# Pairing with a β-strand on a CesT family chaperone

This site posed a mixed chemical problem: a binder had to satisfy the backbone hydrogen bonds of an exposed β-strand and cover the hydrophobic side chains around it, while accommodating charged residues at the rim. The target was a CesT family type III secretion system chaperone from Pseudochelatococcus lubricantis, and the design was a 63-residue minibinder.

Target sequence: MVAAADADELIDGFGRSIGLRDVAFDENGGAILMFDDILTGFRHDRDKHLIAMYGPVINTAIDHDADLYAGFLELSLGWSLAGKGCAGFNRDFDLLFFVNTVSLAGLEQERFNAFVKENLETIETWRRYAASGAFSGADKSPGPSAVSATDLMGGLLKRV

Starting binder sequence: MRYRAAQIIIDSDVEIDREGFAALIERVLDQFDEAFGGSNLSPERRLELARIAVYLFALGRSL

Predicted structure:
Amino acid sequence: MVAAADADELIDGFGRSIGLRDVAFDENGGAILMFDDILTGFRHDRDKHLIAMYGPVINTAIDHDADLYAGFLELSLGWSLAGKGCAGFNRDFDLLFFVNTVSLAGLEQERFNAFVKENLETIETWRRYAASGAFSGADKSPGPSAVSATDLMGGLLKRV
Amino acid sequence: MRYRAAQIIIDSDVEIDREGFAALIERVLDQFDEAFGGSNLSPERRLELARIAVYLFALGRSL
Repeated sequence: MVAAADADELIDGFGRSIGLRDVAFDENGGAILMFDDILTGFRHDRDKHLIAMYGPVINTAIDHDADLYAGFLELSLGWSLAGKGCAGFNRDFDLLFFVNTVSLAGLEQERFNAFVKENLETIETWRRYAASGAFSGADKSPGPSAVSATDLMGGLLKRV
Repeated sequence: MRYRAAQIIIDSDVEIDREGFAALIERVLDQFDEAFGGSNLSPERRLELARIAVYLFALGRSL
């Protein structure tokens, strides 16, 4: 059985890697980090031996339509199938979130740092997708998948 | 990674009522000023981000 890594050491080590000192979970296992204007929450679930990271993408109180939700559900399917997180909606706050988790079992500092960086990149990408009006069009942005079914079919159809 | 980053500290056990919420917002805004040195963000955006920080704190406690 692989021992669970120390979540406090991991978040402190991540903080040091970006020039922050004394980054820590509070007594309830929570932490809030801000990266430019991107707010993120972290939760150490001691019972499940995991860290969850979550960050808001859109304030849905401003933009309520079915195409918005359907678009993020489609992105969530693609990200979830790739093991890279999912979308969530919080009705009490009117916020759509990106959420991802990582197991502490055997988790090394470098992998945790990559987990955080990858999640921030996803939040940025999802925010750009929302801002571009992509949900009013049917077209998919390139996701975490290396190759989409559409790309494969397009290549086959263009052969003469 | 080239973000300007900071940890936002909310260590109050205060119930989220009108007075407690306003006090938490004010503390978060002070931390923004300290960490980012007079952000280029509008006052409305700063207030929105401060509210989101308090919401993340509340959500983290419930998870």

All structures and binding outcomes described here were computed, not measured.

Initially, the binder's Arg4, Ala6 and Ile8 paired through their backbones with target Asp36, Met34 and Ile32, while its second helix lay across the target's sheet. Each variant carried replacements in the binder and was compared with the parent, the best design up to that point.

## R4G + L49P

Predicted affinity fell sharply. Gly4 kept the backbone bonds to target Asp36, but Pro49, in the second helix, only grazed target Leu39, which leucine had covered. Proline lacks the amide hydrogen a helix needs and glycine loosens a chain, so either could have contributed.

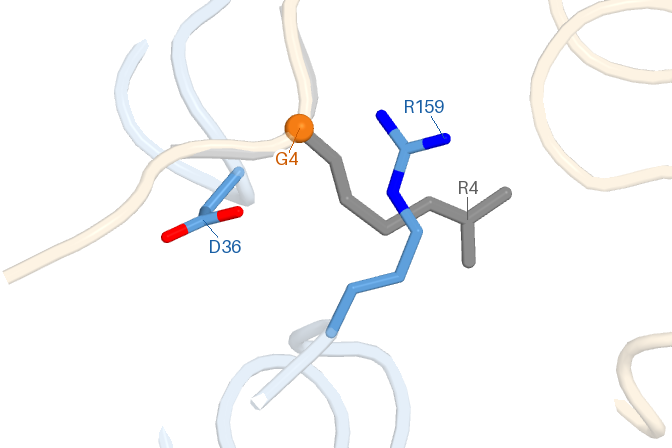
R4G beside target Asp36 and Arg159, with the old side chain in gray, the new in orange and target residues in blue. Here and below, any dashes link polar atoms that lie close in one sampled model; the text goes by what most predictions agree on, which may be fewer bonds.

## Y3F + R4I

This variant was expected to be a weaker binder. In the N-terminal loop, Phe3 still touched target Phe35, Asp36 and Leu120 but lost tyrosine's contact and hydrogen bond with Glu124. Ile4 preserved the backbone pairing, leaving the missing hydroxyl as the likelier cause.

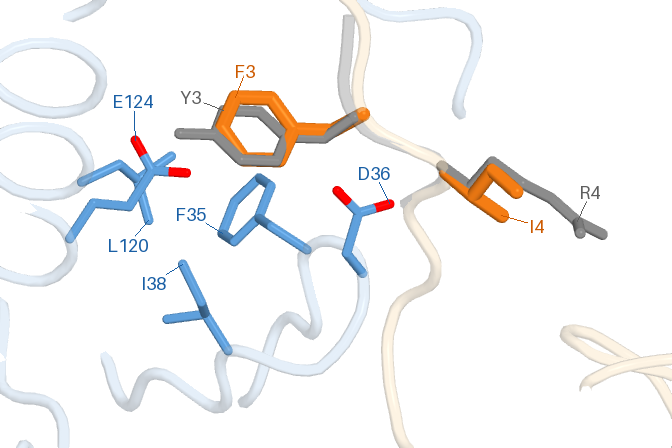
Y3F + R4I with target Phe35, Asp36, Leu120 and Glu124.

## M1S + A58S

Predicted affinity was essentially unchanged, and the parent was retained. Ser1 touched target Ile18 instead of Phe14 and Lys117, while Ser58, in the second helix, gave up a marginal contact with target Phe93. Both positions appeared peripheral.

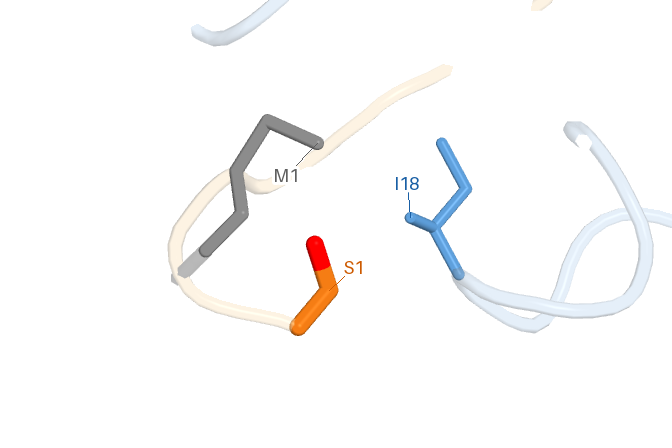
M1S near target Ile18, with the old binder laid onto the new pose.

## R4A + Q7W

These replacements were predicted to impair binding. Ala4 maintained the backbone pairing. On the binder's strand, Trp7 spread across target Asp22, Val23, Ala24 and Leu33 but lost glutamine's hydrogen bond to the Ala24 backbone. The added surface may not have repaid that loss.

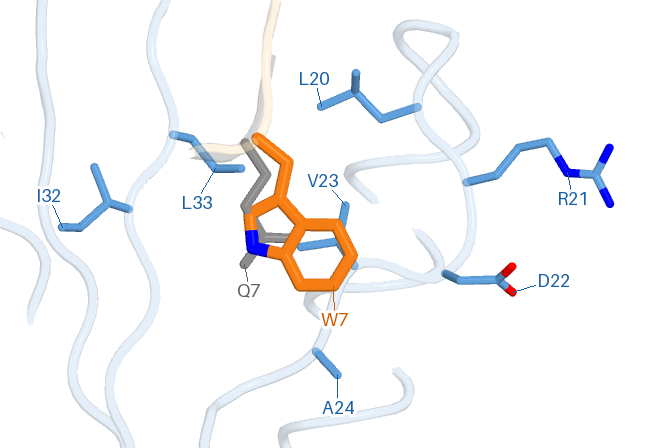
Q7W among target Asp22, Val23, Ala24 and Leu33.

## I9R + G60Q

Predicted affinity rose, and this variant became the parent. Just past the strand, Ile9 had made no lasting contact, whereas Arg9 hydrogen-bonded to the backbone of target Asp22. In the second helix, Gly60 had only brushed the target; Gln60 rested against target Gly30 and hydrogen-bonded to Tyr54 and the backbones of Ala31 and Phe42. Both new side chains reached polar groups that the old ones could not bond to, so either might explain the gain.

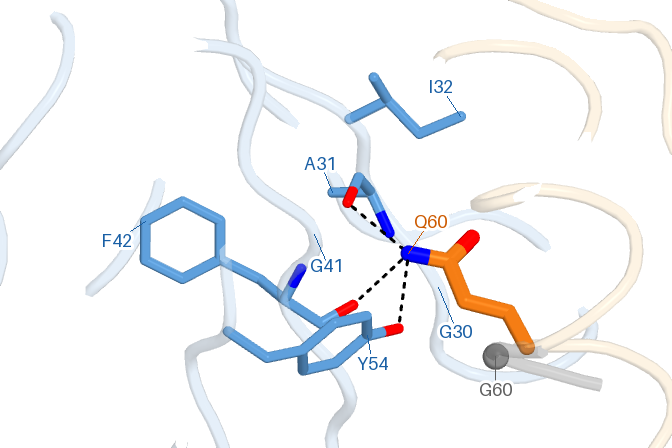
G60Q with target Gly30, Ala31, Phe42 and Tyr54.

## Y55F + Q60N

Predicted binding held level, so neither replacement was kept. In the second helix, Phe55 extended tyrosine's contact with target Phe93 to Asn90, Leu95 and Phe97. The shorter Asn60 traded glutamine's partners for target Arg43 and the Asn28 backbone. Either both were tolerated or their effects cancelled.

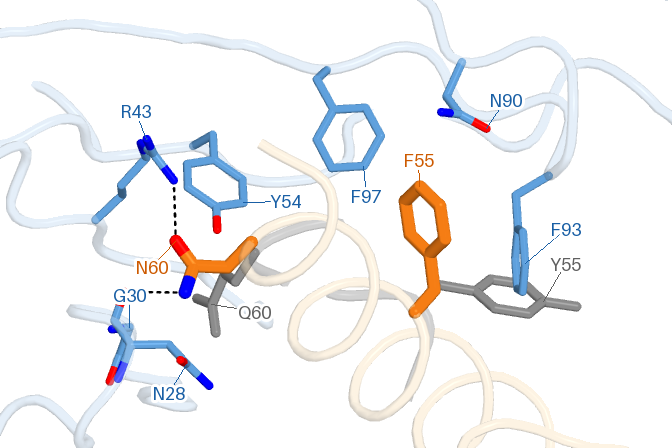
Y55F + Q60N with target Asn28, Arg43, Phe93 and Phe97.

## Y3F + A5V

The pair brought a predicted loss. On the strand, Val5 added target Ile18 and Leu20 to alanine's contact with Phe35. Phe3 stayed beside target Glu124 but could not hydrogen-bond to it. This second setback with Phe3 suggested that a donor mattered there, although the replacement was not isolated.

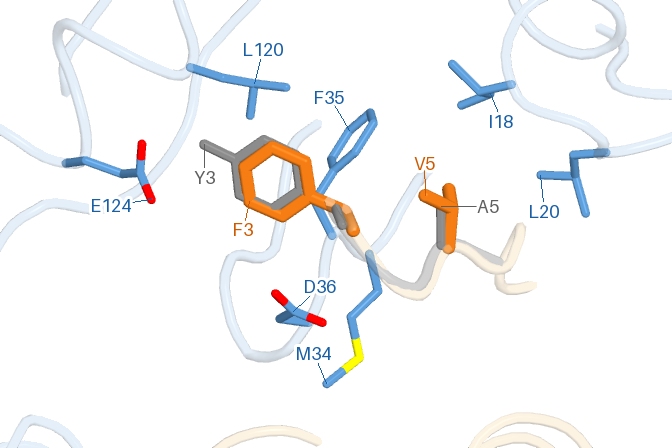
Y3F + A5V with target Ile18, Leu20, Phe35 and Glu124.

## A6E + E48Q

A weaker binder was expected from this combination. Glu6 kept the strand's backbone bond to target Met34, while Gln48, in the second helix, lost a contact with target Val160 and only skimmed Asn59. A carboxylate beside hydrophobic Met34 may have been costly to desolvate, but the contacts did not settle the cause.

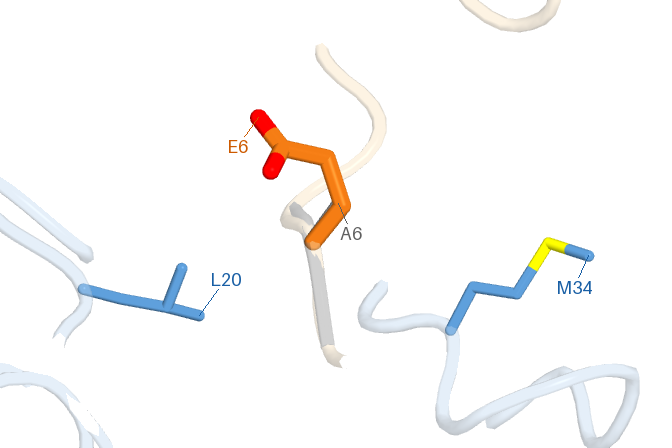
A6E beside target Leu20 and Met34.

## L49Q + A53L

A large predicted loss followed these second-helix replacements. Gln49 hydrogen-bonded to the backbone of target Asp37 but abandoned Leu39. Leu53 reached target Ile32 as well as Leu39, while the binder's Leu56 lost Ile32. Polarity at 49 or crowding at 53 could have disturbed this hydrophobic patch.

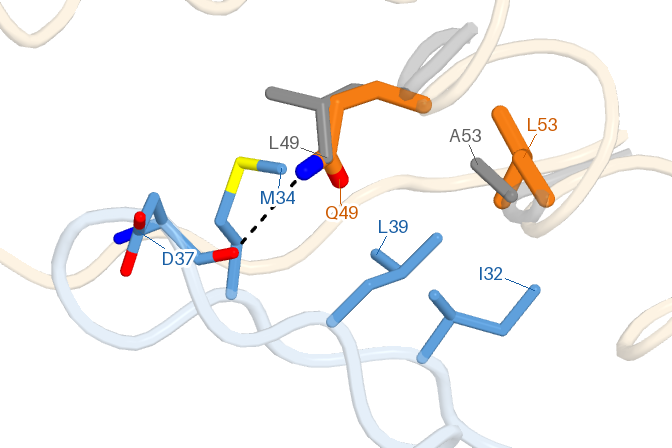
L49Q + A53L with target Ile32, Asp37 and Leu39.

## F32W + Q60S

Predicted affinity dropped steeply. In the first helix, Trp32 touched target Met34 as phenylalanine had. Ser60 made only a backbone bond to target Arg43, losing glutamine's network. Serine was probably too short, though the larger indole might also have strained the binder's fold.

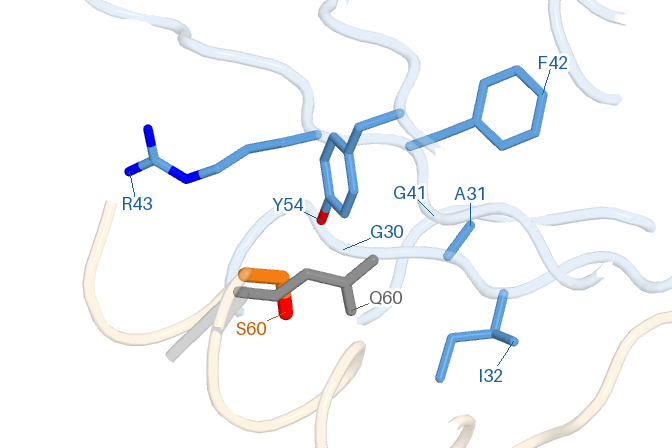
Q60S with target Ala31, Phe42, Arg43 and Tyr54.

## Y3F + L56R

This pair was predicted to impair binding severely, and the binder could not be placed reliably. In the parent, Leu56 of the second helix had sat among target Ile32, Leu39, Thr40, Tyr54 and Phe97. Burying a charge there was the likely problem, since other Phe3 variants had suffered less.

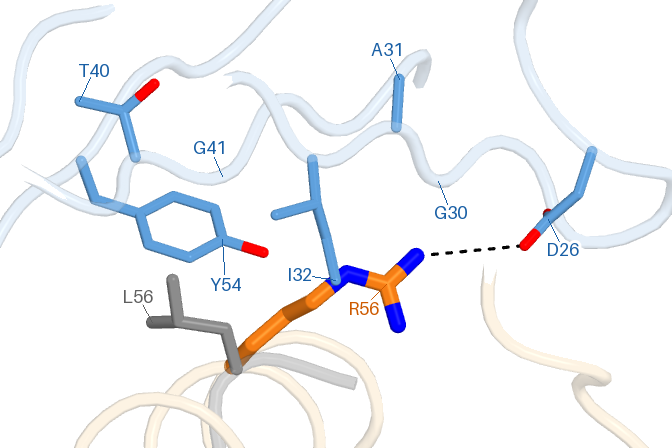
L56R with target Ile32, Thr40 and Tyr54.

## Y3W + I8L

The variant was expected to be a stronger binder and became the parent. Trp3 kept tyrosine's contacts, including the hydrogen bond to target Glu124, and also reached Glu121. Leu8 retained the backbone pairing and side-chain contact with target Ile32, which the binder's Phe57 and Gln60 now touched too. An indole offers a broader ring while still donating a hydrogen bond, which plausibly helped, though Leu8 may have contributed.

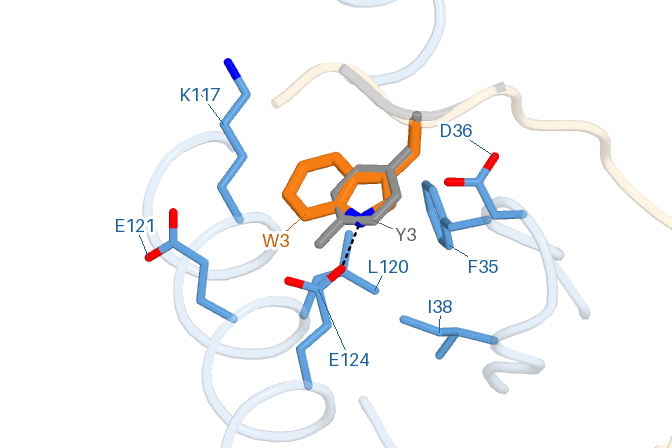
Y3W with target Phe35, Leu120, Glu121 and Glu124.

## F32I + Y55R

These replacements gave a predicted gain and were carried forward. The binder's Ile32 still touched target Met34, and Arg55 lay against target Phe93 as tyrosine had, so their own contacts explained little. Nearby, binder Leu8 and Leu49 gained contact with Met34, suggesting that the smaller residue at 32 let its neighbors settle around the methionine.

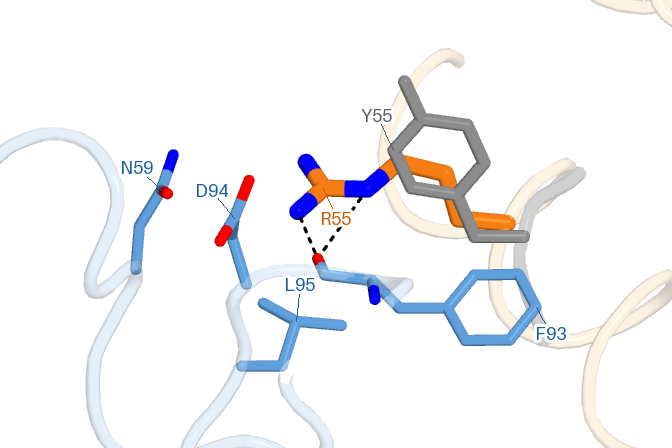
Y55R beside target Phe93, Asp94 and Leu95.

## R4M + R55I

Predicted affinity scarcely moved, and the parent stayed. Met4 kept the backbone bonds to target Asp36, and Ile55 touched target Phe93 and Leu152, while binder Trp3 and Leu8 lost some contacts. Neither arginine's charge appeared essential.

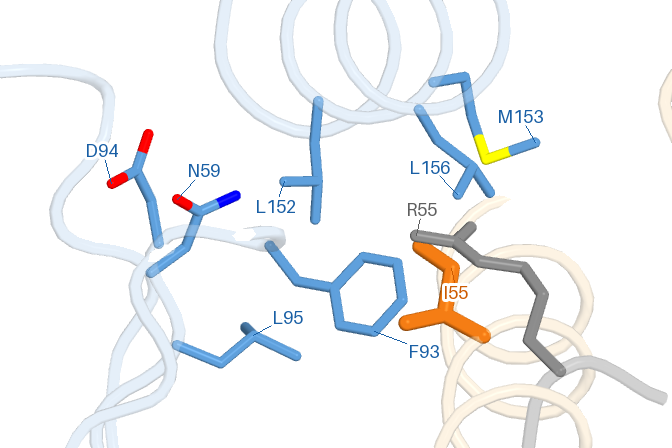
R55I with target Phe93, Leu95 and Leu152.

## W3Y + L8I

Restoring the original residues lowered predicted affinity. Tyr3 kept the hydrogen bond to target Glu124 but no longer reached Lys117 or Glu121, and Ile8 lost target Met34. This supported the Trp3 and Leu8 pair without separating their contributions.

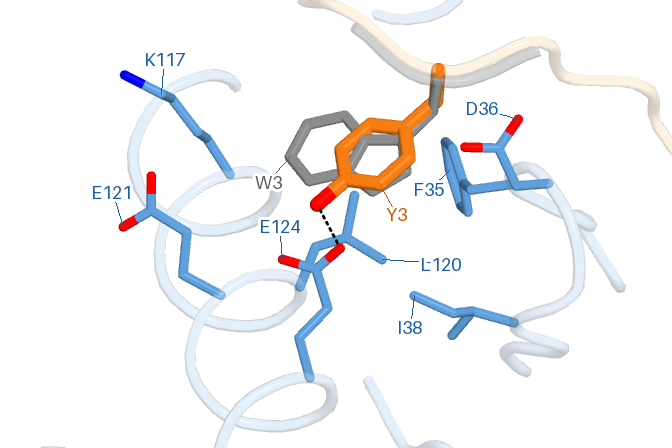
W3Y with target Lys117, Glu121 and Glu124.

## R9N + S12I

Binding was predicted to weaken. Asn9 lost arginine's hydrogen bond to the backbone of target Asp22, and Ile12 lost serine's to target Glu27. Neither held a contact, suggesting that this binder loop relied on polar side chains of suitable reach.

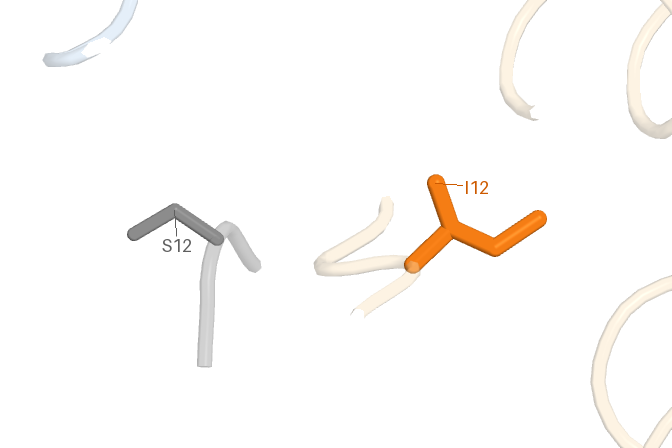
S12I, with the old binder laid onto the new pose and no target residue close enough to draw.

## F36M + F57K

Predicted affinity fell drastically, and no dependable binding arrangement emerged. In the parent, Phe36 of the first helix had covered target Met34 and Asp36, and Phe57 of the second had touched target Ile32. Removing both rings and introducing a charge may have damaged the binder's core as well as its interface.

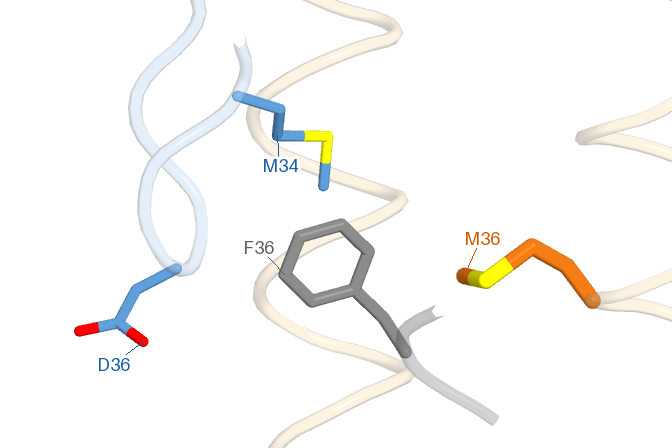
F36M near target Met34 and Asp36, with the variant laid onto the earlier design's pose.

## The final design

The best design carried Y3W + I8L + I9R + F32I + Y55R + G60Q. It was expected to be a much stronger binder than the starting design, and its interface was modelled with confidence.

Final binder sequence: MRWRAAQLRIDSDVEIDREGFAALIERVLDQIDEAFGGSNLSPERRLELARIAVRLFALQRSL

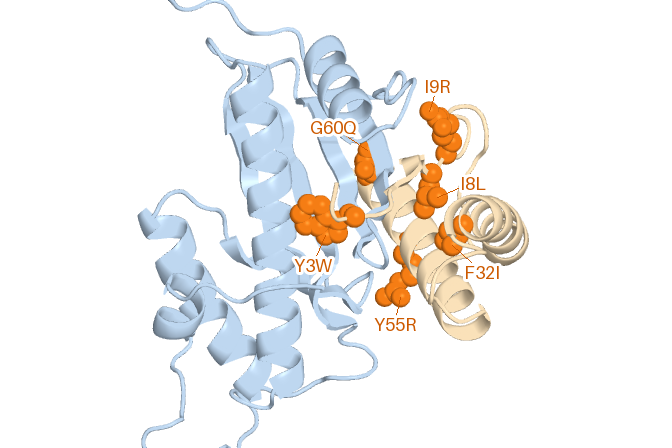
The final complex, with the target in pale blue, the binder in pale orange and side chains that differ from the start as orange spheres.

## What the predictions favored

The predictions favored a strand paired with target Ile32, Met34 and Asp36 through the backbone of binder positions 8, 6 and 4, with small residues retained at 5 and 6. Position 3 suited a large aromatic able to donate a hydrogen bond to target Glu124, with tryptophan best in combination with Leu8.

Hydrophobic binder residues covered the sheet: Leu8, Ile32, Phe36 and Leu49 around target Met34; Leu49, Ile52, Ala53 and Leu56 over Leu39; and Phe57 against the target's Ile32. At the rim, the predictions favored hydrogen-bonding side chains in Gln7, Arg9, Ser12 and Gln60, with asparagine a possible alternative at 60. Positions 1, 55 and 58 appeared more permissive.

The largest predicted losses accompanied proline or glutamine at 49, a positive charge at 56 or 57, and serine at 60 together with tryptophan at 32. Variants that removed the hydrogen bond at 3 or 7 also had lower predicted affinity. Because every variant paired two replacements, these preferences for individual positions remained inferences.